# A minibinder against a Legionella jordanis phosphoribohydrolase

A cysteine sits between an arginine and a glutamate on a helix of the target, cytokinin riboside 5'-monophosphate phosphoribohydrolase from Legionella jordanis. That helix and a neighboring strand form the main site, which a 63-residue binder meets with its own first helix and first strand.

Target sequence: MRSVAVFLSCQEIKNPVYLSAAEELGRCMAAKNIQLIYGGSSLGLMGNLARALLEKNGKVIGILTHHLREKELEQDGLSQLIFVDDIAQRLRCMRELADAFIAFPGGLGTMEELFNAWNEIRLGLCNKKLGLLNINGYYTPFLEFIAHMHEHGFVSLENKEKLIVAQQVETLLDLIF

Starting binder: DDDDEELLRKLERFLRRLAEDDARRTGSKESKKTFNVEVPLFPGMSARLVLRRNRLFISRRRR

Here is the predicted structure of the unmutated complex.
Amino acid sequence: MRSVAVFLSCQEIKNPVYLSAAEELGRCMAAKNIQLIYGGSSLGLMGNLARALLEKNGKVIGILTHHLREKELEQDGLSQLIFVDDIAQRLRCMRELADAFIAFPGGLGTMEELFNAWNEIRLGLCNKKLGLLNINGYYTPFLEFIAHMHEHGFVSLENKEKLIVAQQVETLLDLIF
Amino acid sequence: DDDDEELLRKLERFLRRLAEDDARRTGSKESKKTFNVEVPLFPGMSARLVLRRNRLFISRRRR
């Protein structure tokens, strides 16, 4: 079974654009028999994505740290839980278990996860596909800054192109697999 | 089953990668740290995979 680690926020986001996209991602992954690997929270966008898969009998693995296990497991039903020592190990574990990665619209934690995966791909430590879901143009300013980094010589064209970008869920899933 | 066995292999690889990264960071041939991961089996019971000096141990723990 193919698996995707999805980097996304556990914050309660009320904008229906992001809620609908998270639910669509869950439905599409379930329909394609793609297993979700994520941060394990039942809260916010994380919870919405996981529930969308679970409602369709999709497989979901959550990776949590020991000190947050009870706060992040308010809802049962995950196919598997995995507990690690700290946040850095959680990111590493997600990258080791998944066949590919997707960054969903999010904040600082999502960006940390994205850059960790991207940097490992740059260094040849991982050859897995890395996707960026640019729903409603959320990441367009970020992509402009990445282009700016390239123009100033800090990011090679080769490494810039390792980030696979799409604005729609199904398009991104097709490009990654 | 086969899915559980594959998961355990991936988790062992995860632990070995943590040890390799630590050894590289410290300039050592082998990490002296202990690395572990916990996998709940069912309510009230979990398994803990422990890697120490390249040896893998599995223990059961009550939550």
């Amino acid at each position: 079974m193919r698996s995707v680690a999805v980097f996304l926020s556990c914050q309660e986001i009320k904008n229906p654009v992001y809620l609908s996209a998270a639910e669509e991602l869950g439905r599409c992954m379930a329909a394609k028999n793609i297993q979700l690997i994520y941060g394990g929270s039942s809260l916010g966008l994380m919870g919405n994505l996981a529930r969308a898969l679970l409602e369709k009998n999709g497989k979901v693995i959550g990776i949590l740290t020991h000190h947050l296990r009870e706060k992040e497991l308010e809802q049962d039903g995950l196919s598997q839980l995995i507990f690690v020592d700290d946040i850095a190990q959680r990111l590493r574990c997600m990258r080791e278990l998944a066949d590919a990665f997707i960054a969903f619209p999010g904040g600082l934690g999502t960006m940390e996860e994205l850059f960790n995966a991207w940097n490992e791909i740059r260094l040849g430590l991982c050859n897995k596909k890395l996707g960026l879901l640019n729903i409603n143009g959320y990441y367009t300013p970020f992509l402009e800054f990445i282009a700016h980094m390239h123009e100033h010589g800090f990011v090679s064209l080769e490494n810039k192109e390792k980030l696979i970008v799409a604005q729609q869920v199904e398009t991104l899933l097709d490009l990654i697999f | 089953d086969d899915d559980d066995e594959e998961l355990l292999r991936k988790l062992e690889r995860f632990l070995r990668r943590l040890a390799e990264d630590d050894a590289r960071r410290t300039g050592s041939k082998e990490s002296k740290k202990t690395f572990n991961v916990e996998v709940p089996l069912f309510p009230g019971m979990s398994a803990r995979l422990v890697l120490r000096r390249n040896r893998l141990f599995i223990s059961r723990r009550r939550r």

All structures here are computed, and every binding outcome is a prediction drawn from them rather than a measurement. Each candidate is made from, and compared with, the best design so far, called the parent sequence.

## F14M/L18I

The F14M/L18I variant probably binds far less strongly. In the parent sequence, both helix residues lie against target Q89 and R92, and F14 also reaches target V84, C93 and E96. The candidate cannot be placed reliably on the target, so its contacts are unknown and neither substitution can be blamed alone.

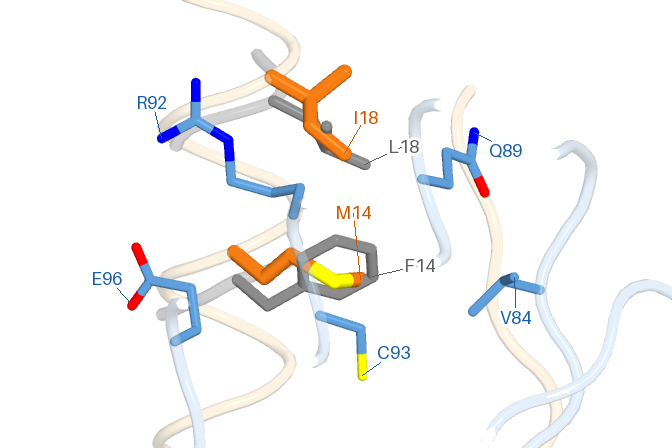
F14M/L18I beside target V84, Q89, R92, C93 and E96, with old side chains gray, new ones orange and target residues blue. Dashes in these pictures mark polar contacts in a single prediction; the discussion ignores those that don't recur across predictions.

## E38V

The E38V change seems to hurt predicted binding. Valine keeps this strand position's packing and backbone hydrogen bond with target F83, but loses the contact with target H66 and the salt bridge to R69. The missing charge pair may be the cost, despite a new one between binder K10 and target D99.

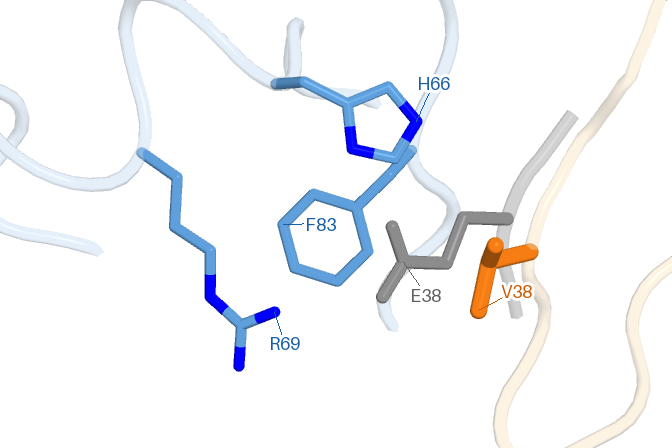
E38V with target H66, R69 and F83.

## P40R

Predicted binding to the target under P40R is greatly improved. Both residues rest against target L81 and F83, but arginine adds a backbone hydrogen bond with L81 and a salt bridge to target E74, while approaching the like-charged R69. Proline has no amide hydrogen to donate, so replacing it plausibly extends the pairing between the strands. This candidate becomes the parent sequence.

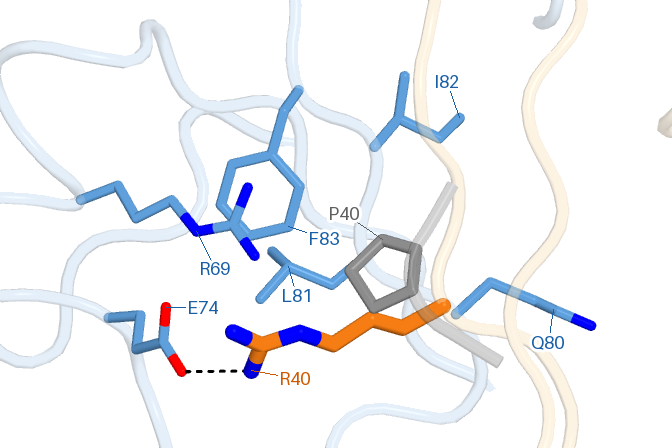
P40R with target R69, E74, L81 and F83.

## F14L/V37N

The F14L/V37N variant is expected to bind much less strongly. Leucine retains target R92 and C93 but loses V84, Q89 and E96. On the binder strand, N37 settles against target V84, which valine only grazed. Removing the aromatic ring and introducing a polar group beside it could both contribute.

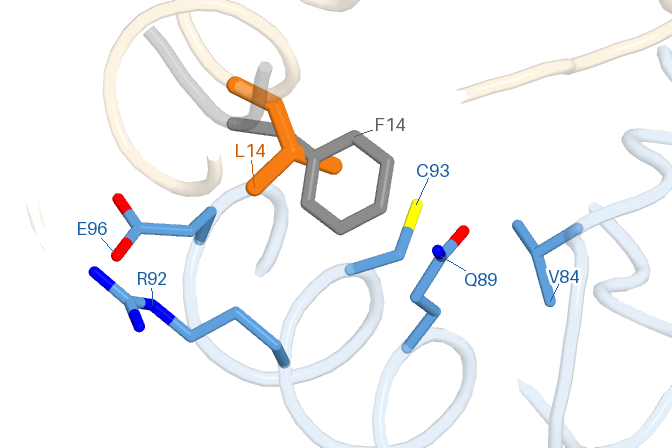
F14L with target V84, Q89, R92, C93 and E96.

## R40K

The R40K change seems to do next to nothing for predicted binding. Lysine, also long and positive, reproduces the salt bridge to target E74 and the backbone bond with L81. An extra backbone bond between binder F42 and target S79 brings no evident benefit, and R40 stays.

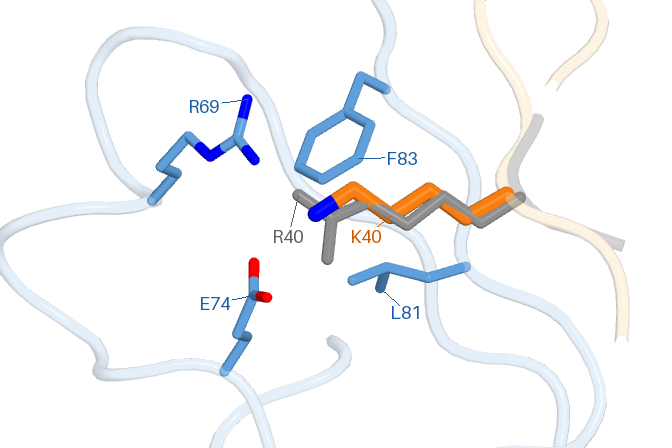
R40K with target R69, E74, L81 and F83.

## D3T/R17Q

Modeled binding under D3T/R17Q is preserved. At the start of the binder helix, threonine gives up a salt bridge to target K59. Farther along, glutamine removes a positive charge near target R92 and hydrogen-bonds to R92 and E96. These effects may cancel, or each may be small; neither substitution is kept.

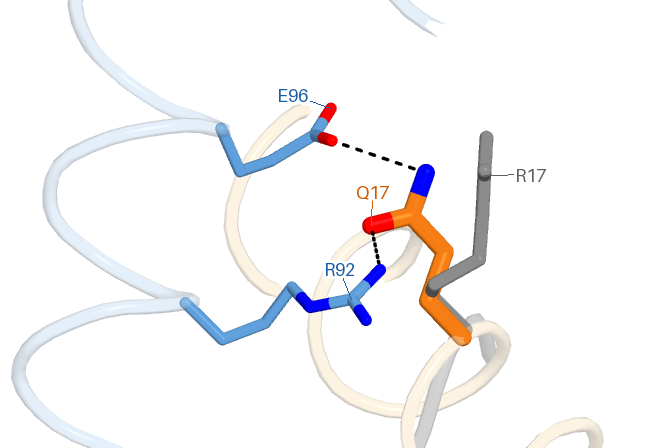
R17Q with target R92 and E96.

## R40L

The R40L variant is predicted to bind about as strongly as the parent sequence. Leucine loses both the attraction to target E74 and the repulsion from R69, while keeping the packing and the backbone bond with L81. Arginine, lysine and leucine all make that bond, suggesting that it explains their advantage over proline. R40 is retained.

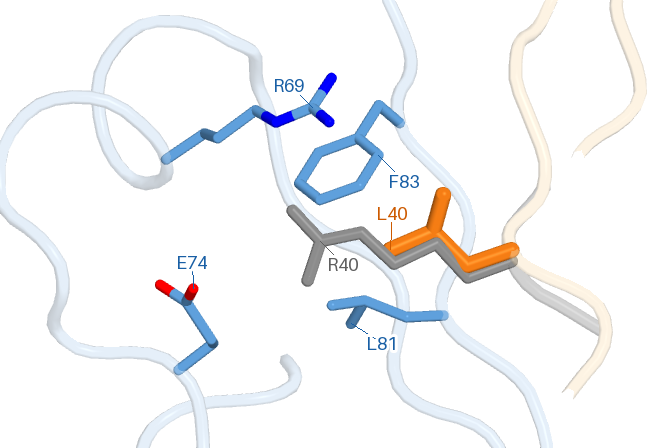
R40L with target R69, E74, L81 and F83.

## L11Q/R17K

The L11Q/R17K change seems to hurt modeled binding badly. Binder K17 forms a salt bridge with target E96, while binder F14 slips off target V84. On the same helix, Q11 still meets target I82, but now sets a polar amide against a hydrocarbon side chain. That mismatch is a plausible cause, though it is not tested alone.

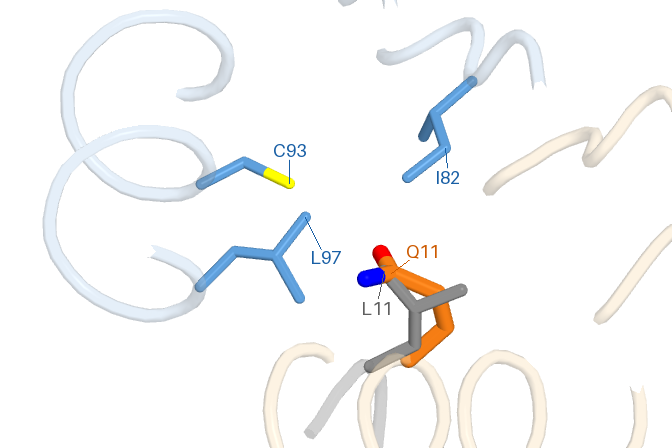
L11Q with target I82, C93 and L97.

## K10F

Predicted binding under K10F is improved. Lysine at this helix position touches target L97 and hydrogen-bonds to its backbone. Phenylalanine gives up the bond but spreads across target C93, E96 and L97, a patch that appears to suit a broad nonpolar ring. K10F joins P40R in the parent sequence.

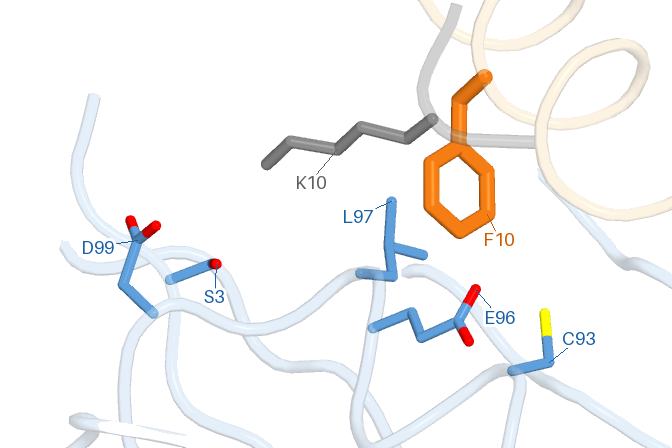
K10F with target C93, E96 and L97.

## F14R

The F14R variant is computed to bind far less strongly. Arginine keeps contact with target C93, hydrogen-bonds to Q89 and forms a salt bridge with E96, but loses the ring's packing against Q89 and R92. The new polar bonds apparently cannot repay the lost packing and the cost of drawing a charge out of water.

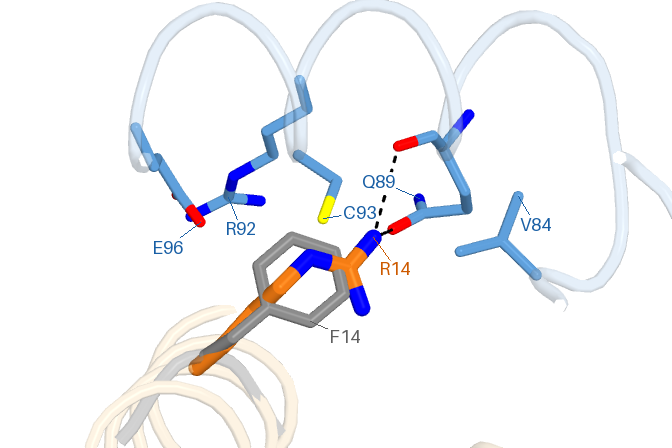
F14R with target V84, Q89, R92, C93 and E96.

## L7V/F42R

The L7V/F42R change seems to help predicted binding. On the helix, valine keeps target Q80 but no longer reaches I82 or L97. On the strand, F42 only brushed target L78 and S79, and arginine finds no lasting partner. Binder V39 regains contact with target I82, but the contacts do not clearly explain the gain. Both substitutions are carried forward.

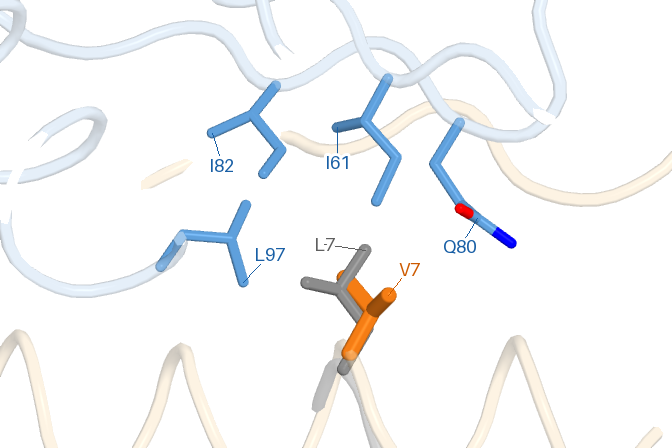
L7V with target I61, Q80, I82 and L97.

## R17Y/D21M

Computed binding under R17Y/D21M is impaired. Tyrosine leans on and hydrogen-bonds to target R92, which binder R17 hardly reaches in this parent sequence. One helical turn later, methionine abolishes the salt bridge to R92, and binder L18 loses that residue too. These losses may outweigh what tyrosine adds.

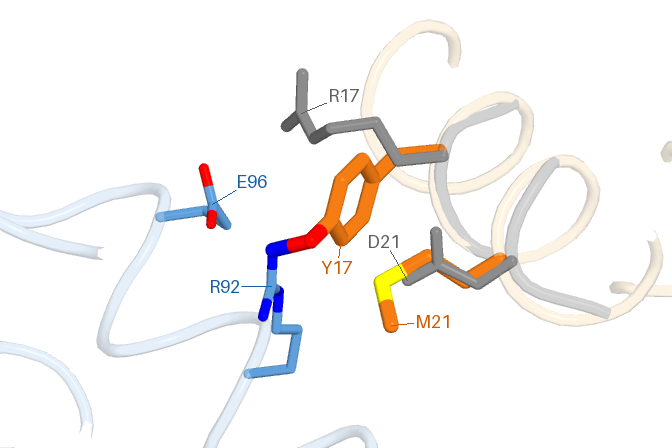
R17Y/D21M with target R92 and E96.

## D21W

The D21W variant is predicted to bind less strongly. Tryptophan merely skims target R92, and again both the salt bridge and binder L18's contact with R92 disappear. With position 21 now changed alone, the result suggests that a negative charge serves better here than bulk.

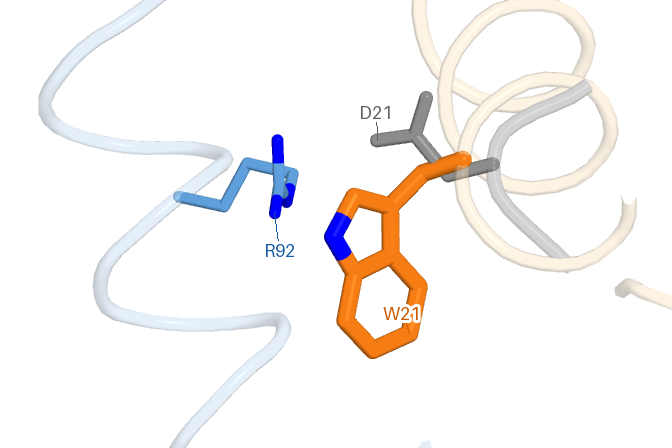
D21W with target R92.

## E38S

The E38S change seems to leave predicted binding about where it is. Like valine earlier, serine keeps the backbone bond and packing with target F83 and loses H66. In this parent sequence, however, E38 has no salt bridge to target R69 to lose, which may explain the different outcomes. E38 stays.

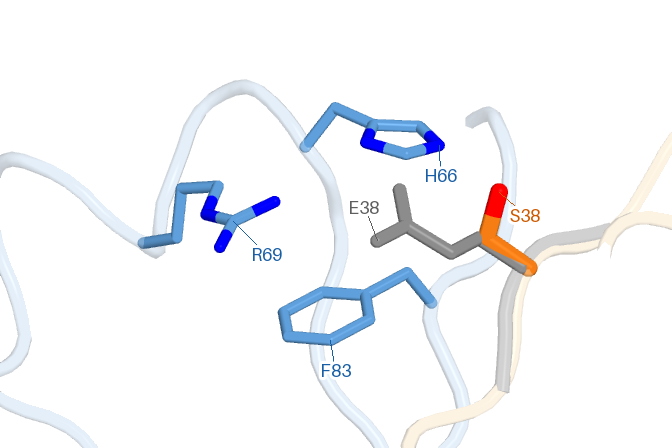
E38S with target H66, R69 and F83.

## L41E

Modeled binding under L41E is impaired. Leucine at this strand position makes only glancing contact with target S79 and Q80. Glutamate lies against Q80 and hydrogen-bonds to it, but binder D4 loses its own bond to that residue. The exchange may bring a charge into the interface with no net gain in bonding.

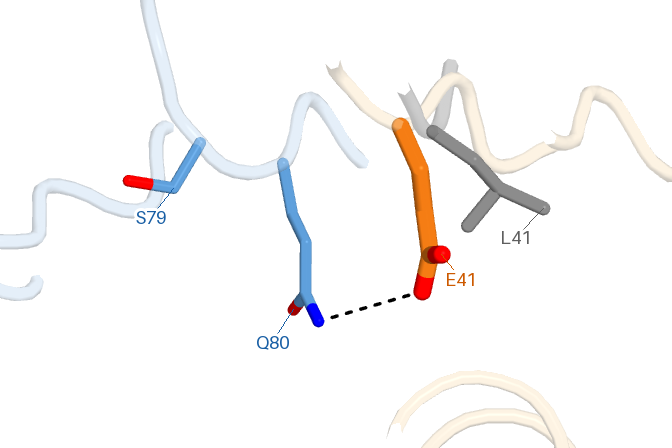
L41E with target S79 and Q80.

## V37W

The V37W variant is expected to bind far less strongly. Valine scarcely reaches the target, whereas tryptophan extends from the binder strand to target V84, Q89 and C93. Binder F10 then loses C93, and binder F14 and L18 lose Q89. The large ring appears to crowd the helix out of its contacts.

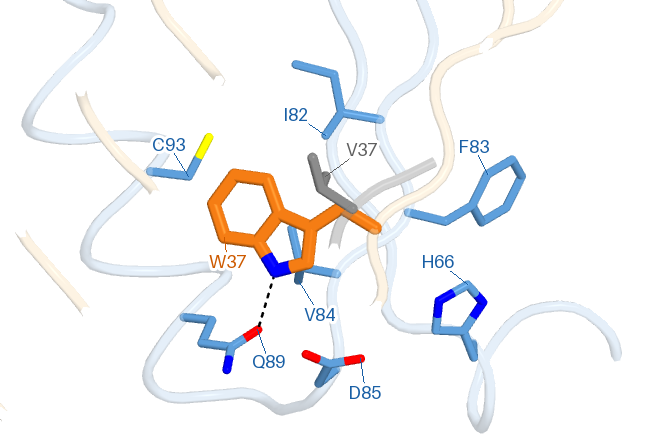
V37W with target V84, Q89 and C93 among the surrounding residues.

## P40R/K10F/L7V/F42R

The best design carries P40R/K10F/L7V/F42R. It is predicted to bind far better than the starting binder, with a confidently modeled interface.

Final binder: DDDDEEVLRFLERFLRRLAEDDARRTGSKESKKTFNVEVRLRPGMSARLVLRRNRLFISRRRR

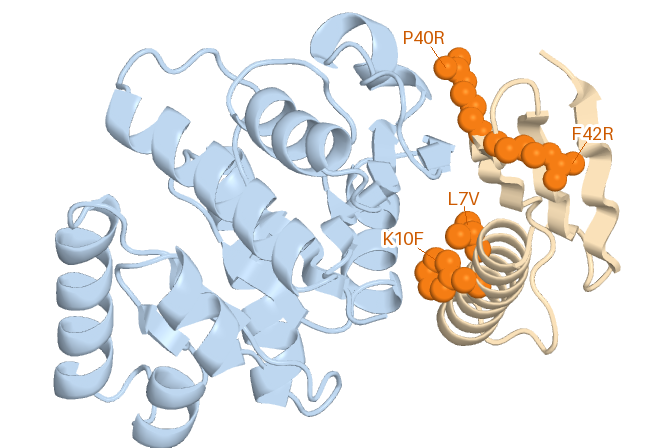
The final complex, with the target pale blue, the binder pale orange and the side chains changed from the start as orange spheres.

## What the target wants

The predictions favor a binder strand whose backbone pairs with target F83 and L81 through positions 38 and 40. Arginine, lysine and leucine serve about equally at 40, where proline does much worse. Position 38 accepts glutamate or serine, while valine fares poorly in the starting design.

On the binder helix, they favor phenylalanines at 10 and 14 around target C93, an aspartate at 21 facing target R92, and probably leucines at 11 and 18. Binder V7 and R42 are supported only as a pair.

They disfavor arginine at 14, a bulky ring at 37 and glutamate at 41. Each makes new hydrogen bonds, but at the expense of contacts the binder already has.